# A nanobody against a helical DUF2508 protein: the CDR2 and CDR3 contacts

The target was the DUF2508 domain-containing protein from *Paenibacillus* sp. IHBB 10380.

Target sequence: MKKTWNSWFKKELEEERAEKRSLYTEVLRARARWEEAVMYFEEASGVEEIDYAIHMLEAAEIKYQMYLKQAKKIGLDRSQIYDVEESAV

Starting nanobody sequence: QVQLQESGGGLVQPGGSLRLSCAASGSISSFSSLGWYRQDPGKGRELVALITKFGWTFYAGSVKGRFTISRDNAKNTVYLEMSSLKPEDTAVYYCNARRRSDGGDDDHFWGQGTQVTVSS

This is the structural model for those sequences.
Amino acid sequence: MKKTWNSWFKKELEEERAEKRSLYTEVLRARARWEEAVMYFEEASGVEEIDYAIHMLEAAEIKYQMYLKQAKKIGLDRSQIYDVEESAV
Amino acid sequence: QVQLQESGGGLVQPGGSLRLSCAASGSISSFSSLGWYRQDPGKGRELVALITKFGWTFYAGSVKGRFTISRDNAKNTVYLEMSSLKPEDTAVYYCNARRRSDGGDDDHFWGQGTQVTVSS
């Protein structure tokens, strides 16, 4: 009974940690896409090139905000999102 | 339909400063971006500075560190502060507002342009 309950609790804890790591990865990807949009802006000059760059930036910003809202729901704060020591294991 | 009116252009010596203003006939808070473009005769319009609805600012490399874009939503006005002006900054400067259309394309609204001339 005691070991069965502990094994279920450890499984729930592992699932929670995996969800946090997946979300952390998506935040990093959204930031990388934002950085790509900024770099594209630095090379763009014409009206159509700037239109494309704004679409890239808007998409990246919306995605980032979406993942930040998910992080808030599960209690993952910004310092935990930027802590990479756990993901290096 | 939104109308844009630029002002503040003129003749200035190298190293001088100008402030361009762009007054909109309606709310600017709904646009995805507001910006300034400039045009030499026989060329297309090129970005000078842009501010997005999220507050991000972007500048052409040739003006970075010398120009600053800002907006005042309460006054429906966009500004371009220009400093350390060079002869190569001579151009017609156009205010632009950009909004996503119902068809997924971008709608652009342009002012009539204001001449900036930098010359000794």
């Amino acid at each position: 009974m005691k070991k069965t309950w502990n094994s279920w609790f450890k499984k729930e804890l592992e699932e929670e940690r995996a969800e946090k790591r997946s979300l952390y990865t998506e935040v990093l990807r959204a930031r990388a896409r934002w950085e790509e949009a900024v770099m594209y802006f630095e090379e763009a000059s014409g009206v159509e090139e700037i239109d494309y760059a704004i679409h890239m930036l808007e998409a990246a910003e919306i995605k980032y905000q979406m993942y930040l809202k998910q992080a808030k729901k599960i209690g993952l704060d910004r310092s935990q999102i930027y802590d990479v020591e756990e993901s290096a294991v | 339909q939104v109308q844009l009116q630029e002002s503040g252009g003129g003749l200035v010596q190298p190293g001088g400063s100008l402030r361009l203003s762009c007054a909109a006939s309606g709310s600017i808070s709904s646009f995805s971006s507001l910006g300034w473009y400039r045009q030499d005769p026989g060329k297309g319009r090129e970005l000078v500075a842009l501010i997005t609805k999220f507050g991000w600012t972007f500048y052409a490399g040739s003006v970075k560190g010398r120009f600053t874009i800002s907006r005042d939503n309460a006054k429906n006005t966009v500004y371009l502060e220009m400093s350390s002006l060079k002869p190569e900054d001579t151009a017609v400067y156009y205010c632009n507002a950009r909004r996503r259309s119902d068809g997924g394309d971008d709608d652009h609204f342009w002012g009539q342009g204001t001449q900036v001339t930098v010359s000794s």

Residues are numbered sequentially along each chain. All structures were modelled, and every effect on binding was judged in silico from the model's own assessment of the interface, not measured.

## CDR2 and CDR3 against the helices

The first variant, W56V/R100K/D106Y, changed one residue in CDR2 and two in CDR3. The modelled interaction was essentially unchanged, so the starting design remained the incumbent. V56 kept the contact that W56 had made with target W34. R100 had hydrogen-bonded to target H55 and lain against it, whereas K100 formed a salt bridge with target E58. D106 had touched and hydrogen-bonded to H55 but sat near the like-charged D51. Y106 lay against D51, I54 and H55, with hydrogen bonds to E58 and the backbone of H55. Binder H108 lost its contact with target V47. The new contacts may simply have offset the lost ones.

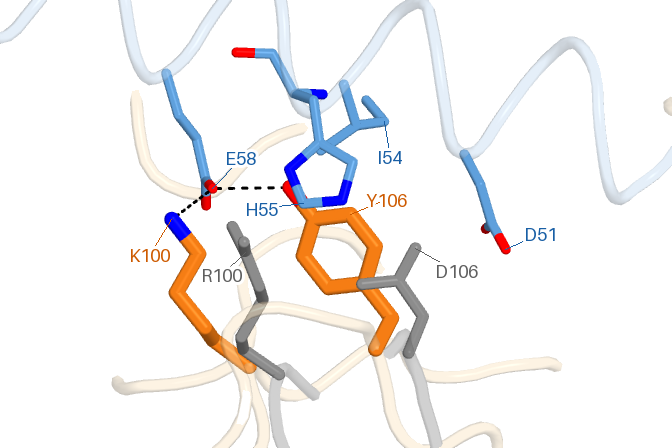
Close-up of W56V/R100K/D106Y at R100K and D106Y, with the old side chains in gray, the new ones in orange and target residues D51, I54, H55 and E58 in blue. The close-ups each come from a single predicted structure, whose polar contacts are dashed; only those that persist from model to model count as bonds in the text.

The next variant, T52L/F54D, altered two CDR2 positions. The modelled interaction became stronger, and both substitutions were carried forward. T52 had made no lasting contact with the target, while L52 rested against I54, a nonpolar match. F54 had lain against target E61; D54 instead placed a negative charge near that glutamate, which on charge alone looks unfavorable. Because the two changes came together, the gain cannot be assigned to either.

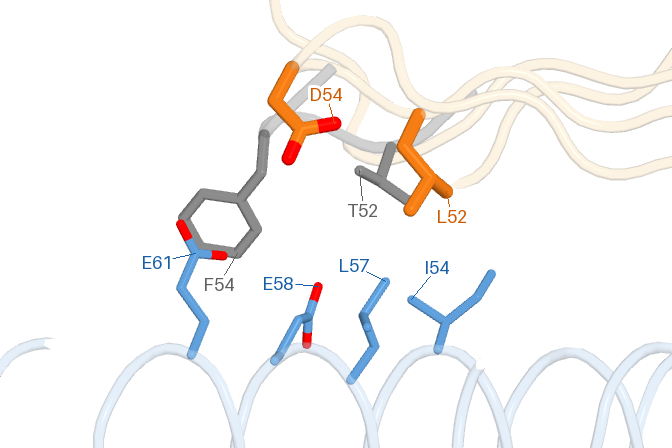
Close-up of T52L and F54D, with target residues I54, L57, E58 and E61.

In CDR3, D107Y/H108K was then tested on the new incumbent. The modelled interaction stayed about the same, and the variant was set aside. Position 107 had no lasting target contact as either aspartate or tyrosine. H108 had touched target V47 and hydrogen-bonded to D51; K108 kept the V47 contact and made a salt bridge with D51, as its positive charge allows. Meanwhile, the neighboring D106 lost its contact with D51. The added salt bridge brought no visible net benefit.

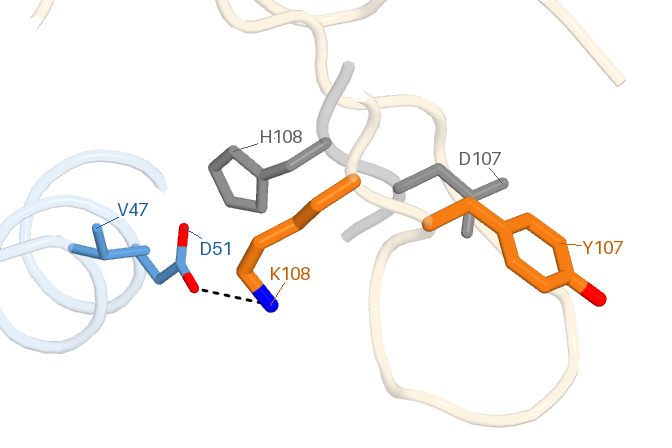
Close-up of D107Y and H108K, with target residues V47 and D51.

## Position 56 and its surroundings

W56M was a single substitution in CDR2. The modelled interaction grew stronger, and M56 entered the incumbent. W56 had touched target W34 in the starting design but had no lasting contact in the incumbent's model. M56 restored the contact with W34, and binder L50 gained one with target I50. Methionine's slimmer nonpolar side chain may have been easier to accommodate beside W34 than a second tryptophan.

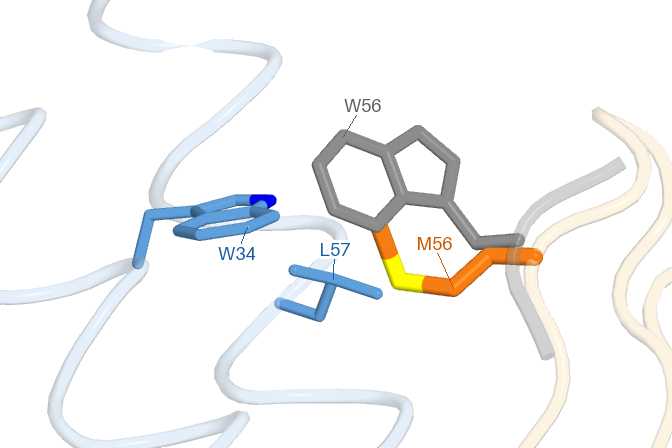
Close-up of W56M, with target residues W34 and L57.

R99L/D106A returned to CDR3. The modelled interaction did not change appreciably, and the incumbent was retained. Neither R99 nor L99 had a lasting target contact. D106 had touched D51 and H55 and hydrogen-bonded to H55, while A106 kept only a marginal contact with D51. Losing the hydrogen bond may have been balanced by removing a negative charge from beside D51.

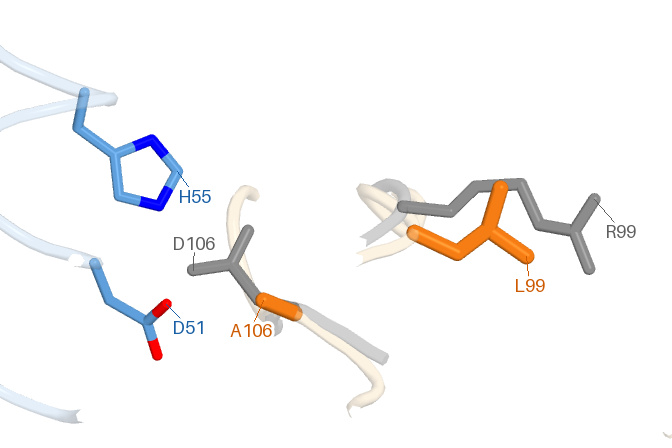
Close-up of R99L and D106A, with target residues D51 and H55.

D54Q/R99L joined a CDR2 change to the same CDR3 leucine. The modelled interaction again held level, and neither substitution was kept. Uncharged Q54 replaced the repulsive approach of D54 to target E61 with a hydrogen bond. Position 99 remained without a lasting contact. Elsewhere, binder R98 lost its hydrogen bond to H55 and D106 its contact with D51, losses that may have masked any local improvement at position 54.

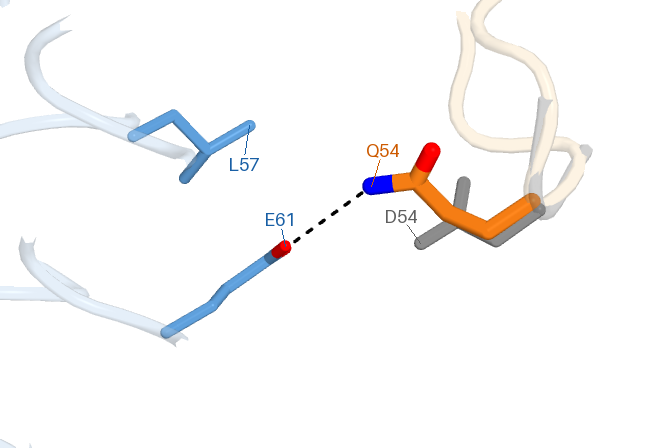
Close-up of D54Q, with target residues L57 and E61.

## Position 58 and the tip of CDR3

F58Y changed one aromatic residue of CDR2 into another. The modelled interaction became weaker, so F58 stayed in the incumbent. F58 had lain against target V38 and F41; Y58 kept F41 and gained L57 but lost V38. The binder also lost the M56 contact with W34 and the R98 salt bridge with E58. Tyrosine's added polar hydroxyl was probably a poor fit for this largely nonpolar patch.

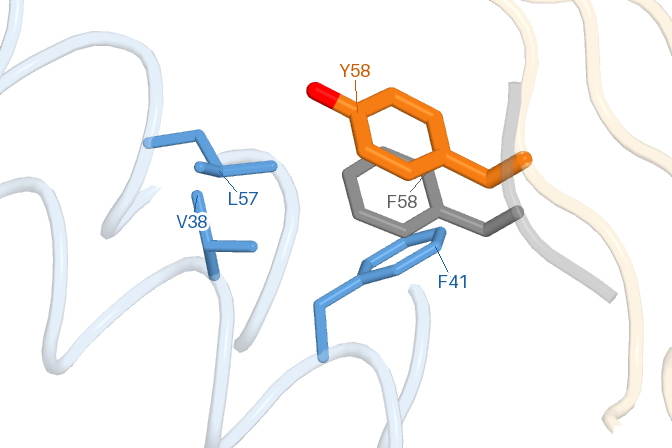
Close-up of F58Y, with target residues V38, F41 and L57.

D106A was next examined alone. The modelled interaction was practically unaltered, and D106 was retained. The substitution removed the hydrogen bond and contact with target H55, leaving a slight touch on D51. It also removed the like charge near D51, so a favorable and an unfavorable feature may have disappeared together.

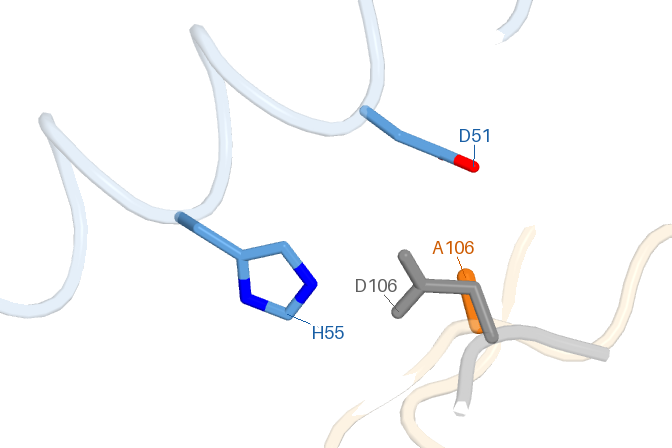
Close-up of D106A, with target residues D51 and H55.

R99L/D106T put a small polar residue at position 106. The modelled interaction showed no clear change, and the incumbent stood. L99, like R99, lacked a lasting target contact. T106 made only slight contacts with D51 and H55, without the hydrogen bond of D106. As with alanine, the loss of that bond may have been offset by relief from the nearby negative charge.

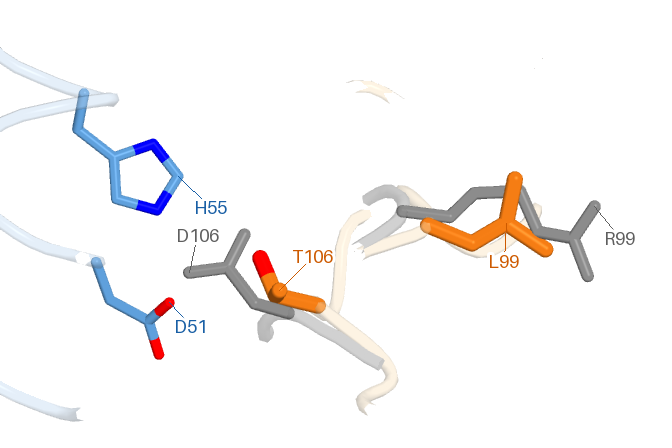
Close-up of R99L and D106T, with target residues D51 and H55.

## CDR2 and CDR3 in a shifted pose

D54Q/F58V/H108Q combined two CDR2 substitutions with one in CDR3. The modelled interaction became stronger, and all three were carried forward. The binder shifted on the target. D54 had sat near like-charged E61; Q54 lay against E61 and Q65, and its backbone hydrogen-bonded to E61. F58 had touched V38 and F41, whereas V58 reached W34, F41 and L57. H108 gave up its hydrogen bond to D51 and its contact with V47, leaving Q108 with little contact.

The shift also let binder S32 hydrogen-bond to E58, L47 meet F41 and L52 meet W34. In exchange, Y37 lost V47, and L47 lost I50 and a backbone hydrogen bond with S45. The combination does not show which substitution mattered most.

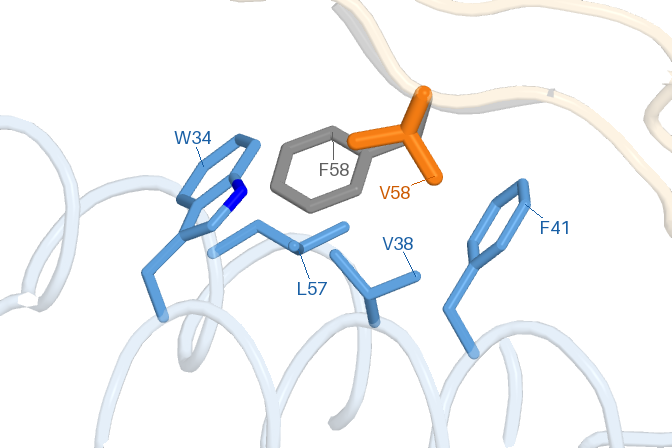
Close-up of F58V, with the old binder laid onto the new pose and target residues W34, V38, F41 and L57.

G103D tested an added negative charge in CDR3. The modelled interaction was about as strong as before, and G103 was kept. Neither residue had a lasting contact with the target, which is consistent with the lack of effect.

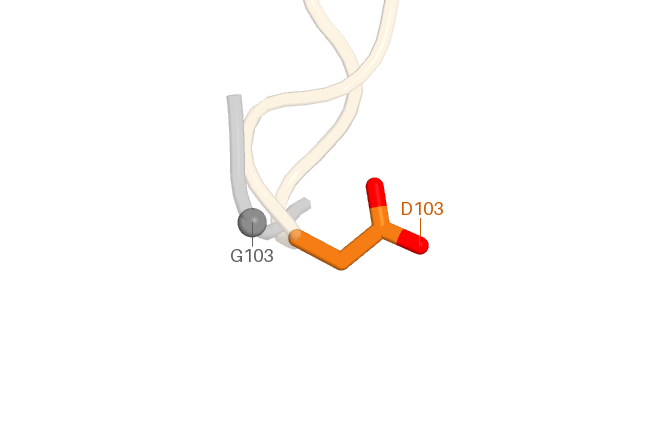
Close-up of G103D, with no target residue close enough to be drawn.

G103D/D106A/D107T extended that change to two more CDR3 positions. The modelled interaction weakened, and the incumbent was unchanged. In the shifted pose, D106 hydrogen-bonded to target H55 while sitting near like-charged E58; A106 lost the bond and only grazed D51. Positions 103 and 107 had no lasting contacts before or after, although binder S32 gained a contact with E58. Since G103D alone had made little difference, the loss probably involved D106A, D107T or their combination with it.

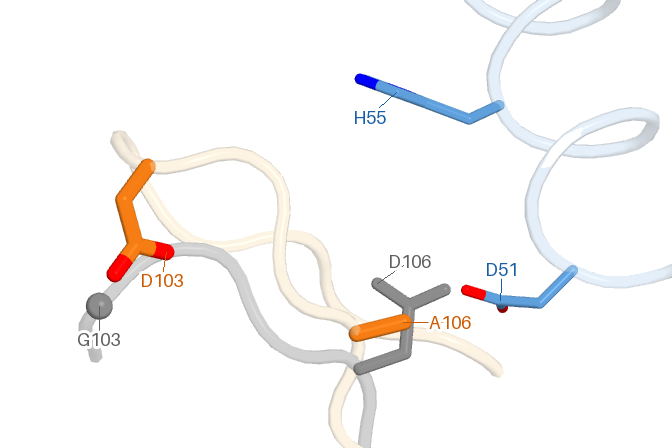
Close-up of G103D and D106A, with target residues D51 and H55.

## CDR1 beside the CDR2 surface

S32Y/V58W enlarged one residue in CDR1 and one in CDR2. The modelled interaction became far weaker, and neither change was adopted. The binder took up a different pose. S32 had hydrogen-bonded to target E58; Y32 instead touched I54. V58 had contacted W34, F41 and L57, while W58 met F41 and I50 and hydrogen-bonded to the backbone of A44. The added bulk may have been incompatible with the earlier arrangement, but the two positions cannot be separated.

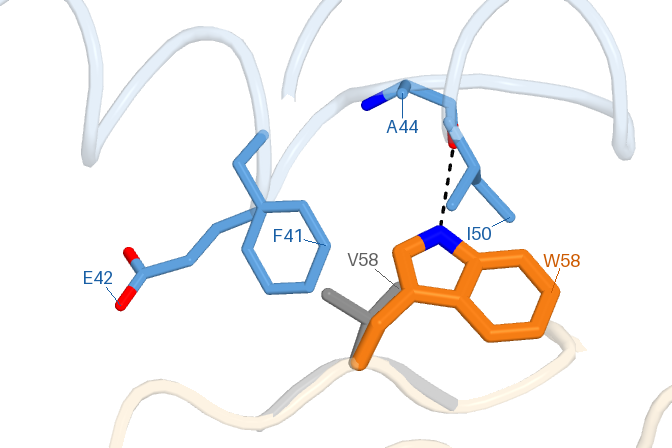
Close-up of V58W, with the old binder laid onto the new pose and target residues F41, E42, A44 and I50.

F31M/D106A/D107T changed CDR1 and CDR3 together. The modelled interaction was weaker, and the incumbent was retained. Positions 31 and 107 lacked lasting target contacts with either residue. A106 again lost the hydrogen bond of D106 to H55, keeping a slight contact with D51. Binder S32 gained a contact with E58 and R100 a salt bridge with D51, yet these did not rescue the prediction. Losing the polar contact at 106 may have contributed, though the grouped changes leave this uncertain.

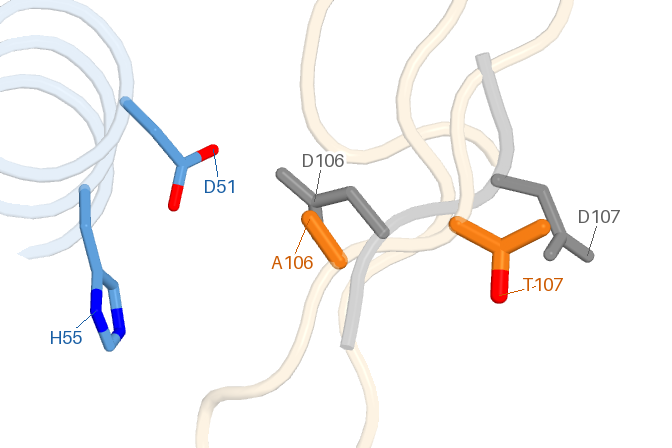
Close-up of D106A and D107T, with target residues D51 and H55.

Q54T isolated a CDR2 position. The modelled interaction became far weaker, and Q54 was kept. T54 barely reached target E61, losing the backbone hydrogen bond there and the contact with Q65. The pose shifted: S32 lost its bond to E58, L47 its contact with F41 and L52 its contact with W34. Y37 regained V47, and L47 regained I50 and the backbone bond with S45. Threonine's shorter side chain probably could not replace the contacts of glutamine.

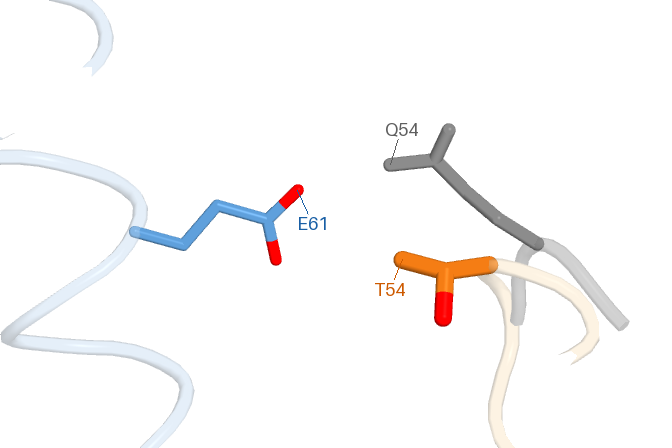
Close-up of Q54T, with the old binder laid onto the new pose and target residue E61.

L50I/V58I exchanged two nonpolar CDR2 residues for isoleucine. The modelled interaction was far weaker, and the incumbent was left intact. I50 preserved the contact of L50 with target I54, but I58 kept only F41, losing the W34 and L57 contacts of V58. The pose again moved, costing the S32 bond to E58, the L47 contact with F41 and the L52 contact with W34. Y37 regained V47, L47 regained its backbone bond with S45, and E46 touched S45. Even modest changes in nonpolar shape may matter here, but the pair does not reveal which position was responsible.

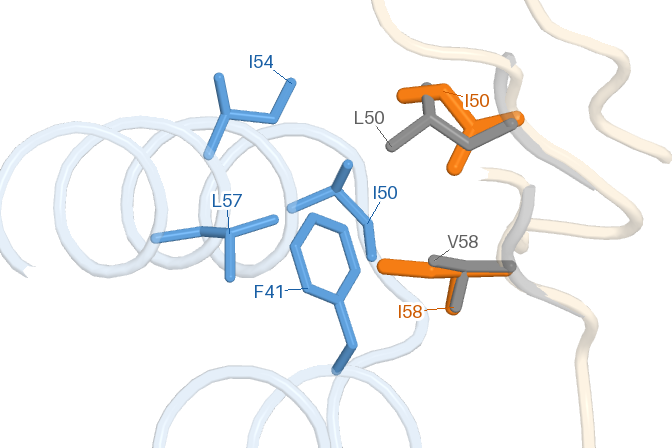
Close-up of L50I and V58I, with the old binder laid onto the new pose and target residues F41, I50, I54 and L57.

## The assembled interface

The best design overall was the incumbent carrying T52L, F54Q, W56M, F58V and H108Q relative to the start. Its modelled interaction was far stronger than that of the starting design, although the model had only moderate confidence in the interface.

Final nanobody sequence: QVQLQESGGGLVQPGGSLRLSCAASGSISSFSSLGWYRQDPGKGRELVALILKQGMTVYAGSVKGRFTISRDNAKNTVYLEMSSLKPEDTAVYYCNARRRSDGGDDDQFWGQGTQVTVSS

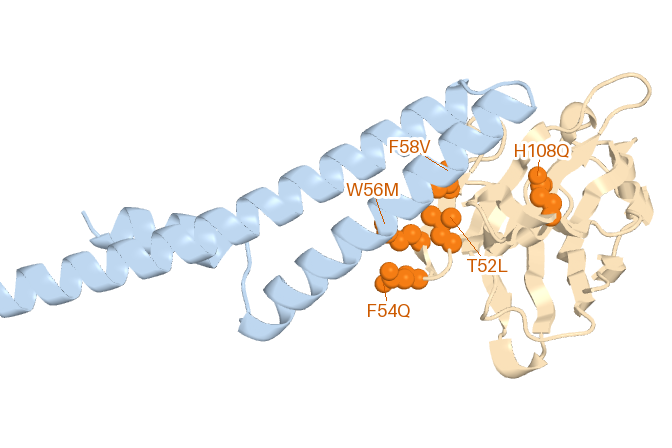
The whole final complex, with the target in pale blue, the binder in pale orange and the side chains that differ from the start as orange spheres.

## What this target wants from a binder

The predictions favor a CDR2 that covers the nonpolar helical surface around target W34, F41, I54 and L57. Binder L50, L52, M56 and V58 supply most of this contact, with L47 helping at F41. Methionine at 56 has the clearest support, having been favored as a single change. Valine at 58 belongs to the best combination; tyrosine was worse in the earlier pose, and tryptophan and isoleucine accompanied large losses in mixed variants.

Position 54 favors glutamine in the final pose, where it contacts E61 and Q65; threonine there is best avoided. Yet D54Q paired with R99L had brought no gain earlier, so its value seems to depend on the surrounding pose.

The target's acidic residues also offer partners for positive charge: in the final model, binder K64 pairs with E42, R98 with D51 and R100 with E58. An extra salt bridge is no guarantee of improvement, as H108K within its pair showed. D106 is less clear-cut. Its replacement was tolerated in the earlier pose but accompanied weakening in the later one, so keeping its bond to H55 is the cautious choice. Positions 99, 103 and 107 made no lasting target contacts and offer less obvious routes to improvement.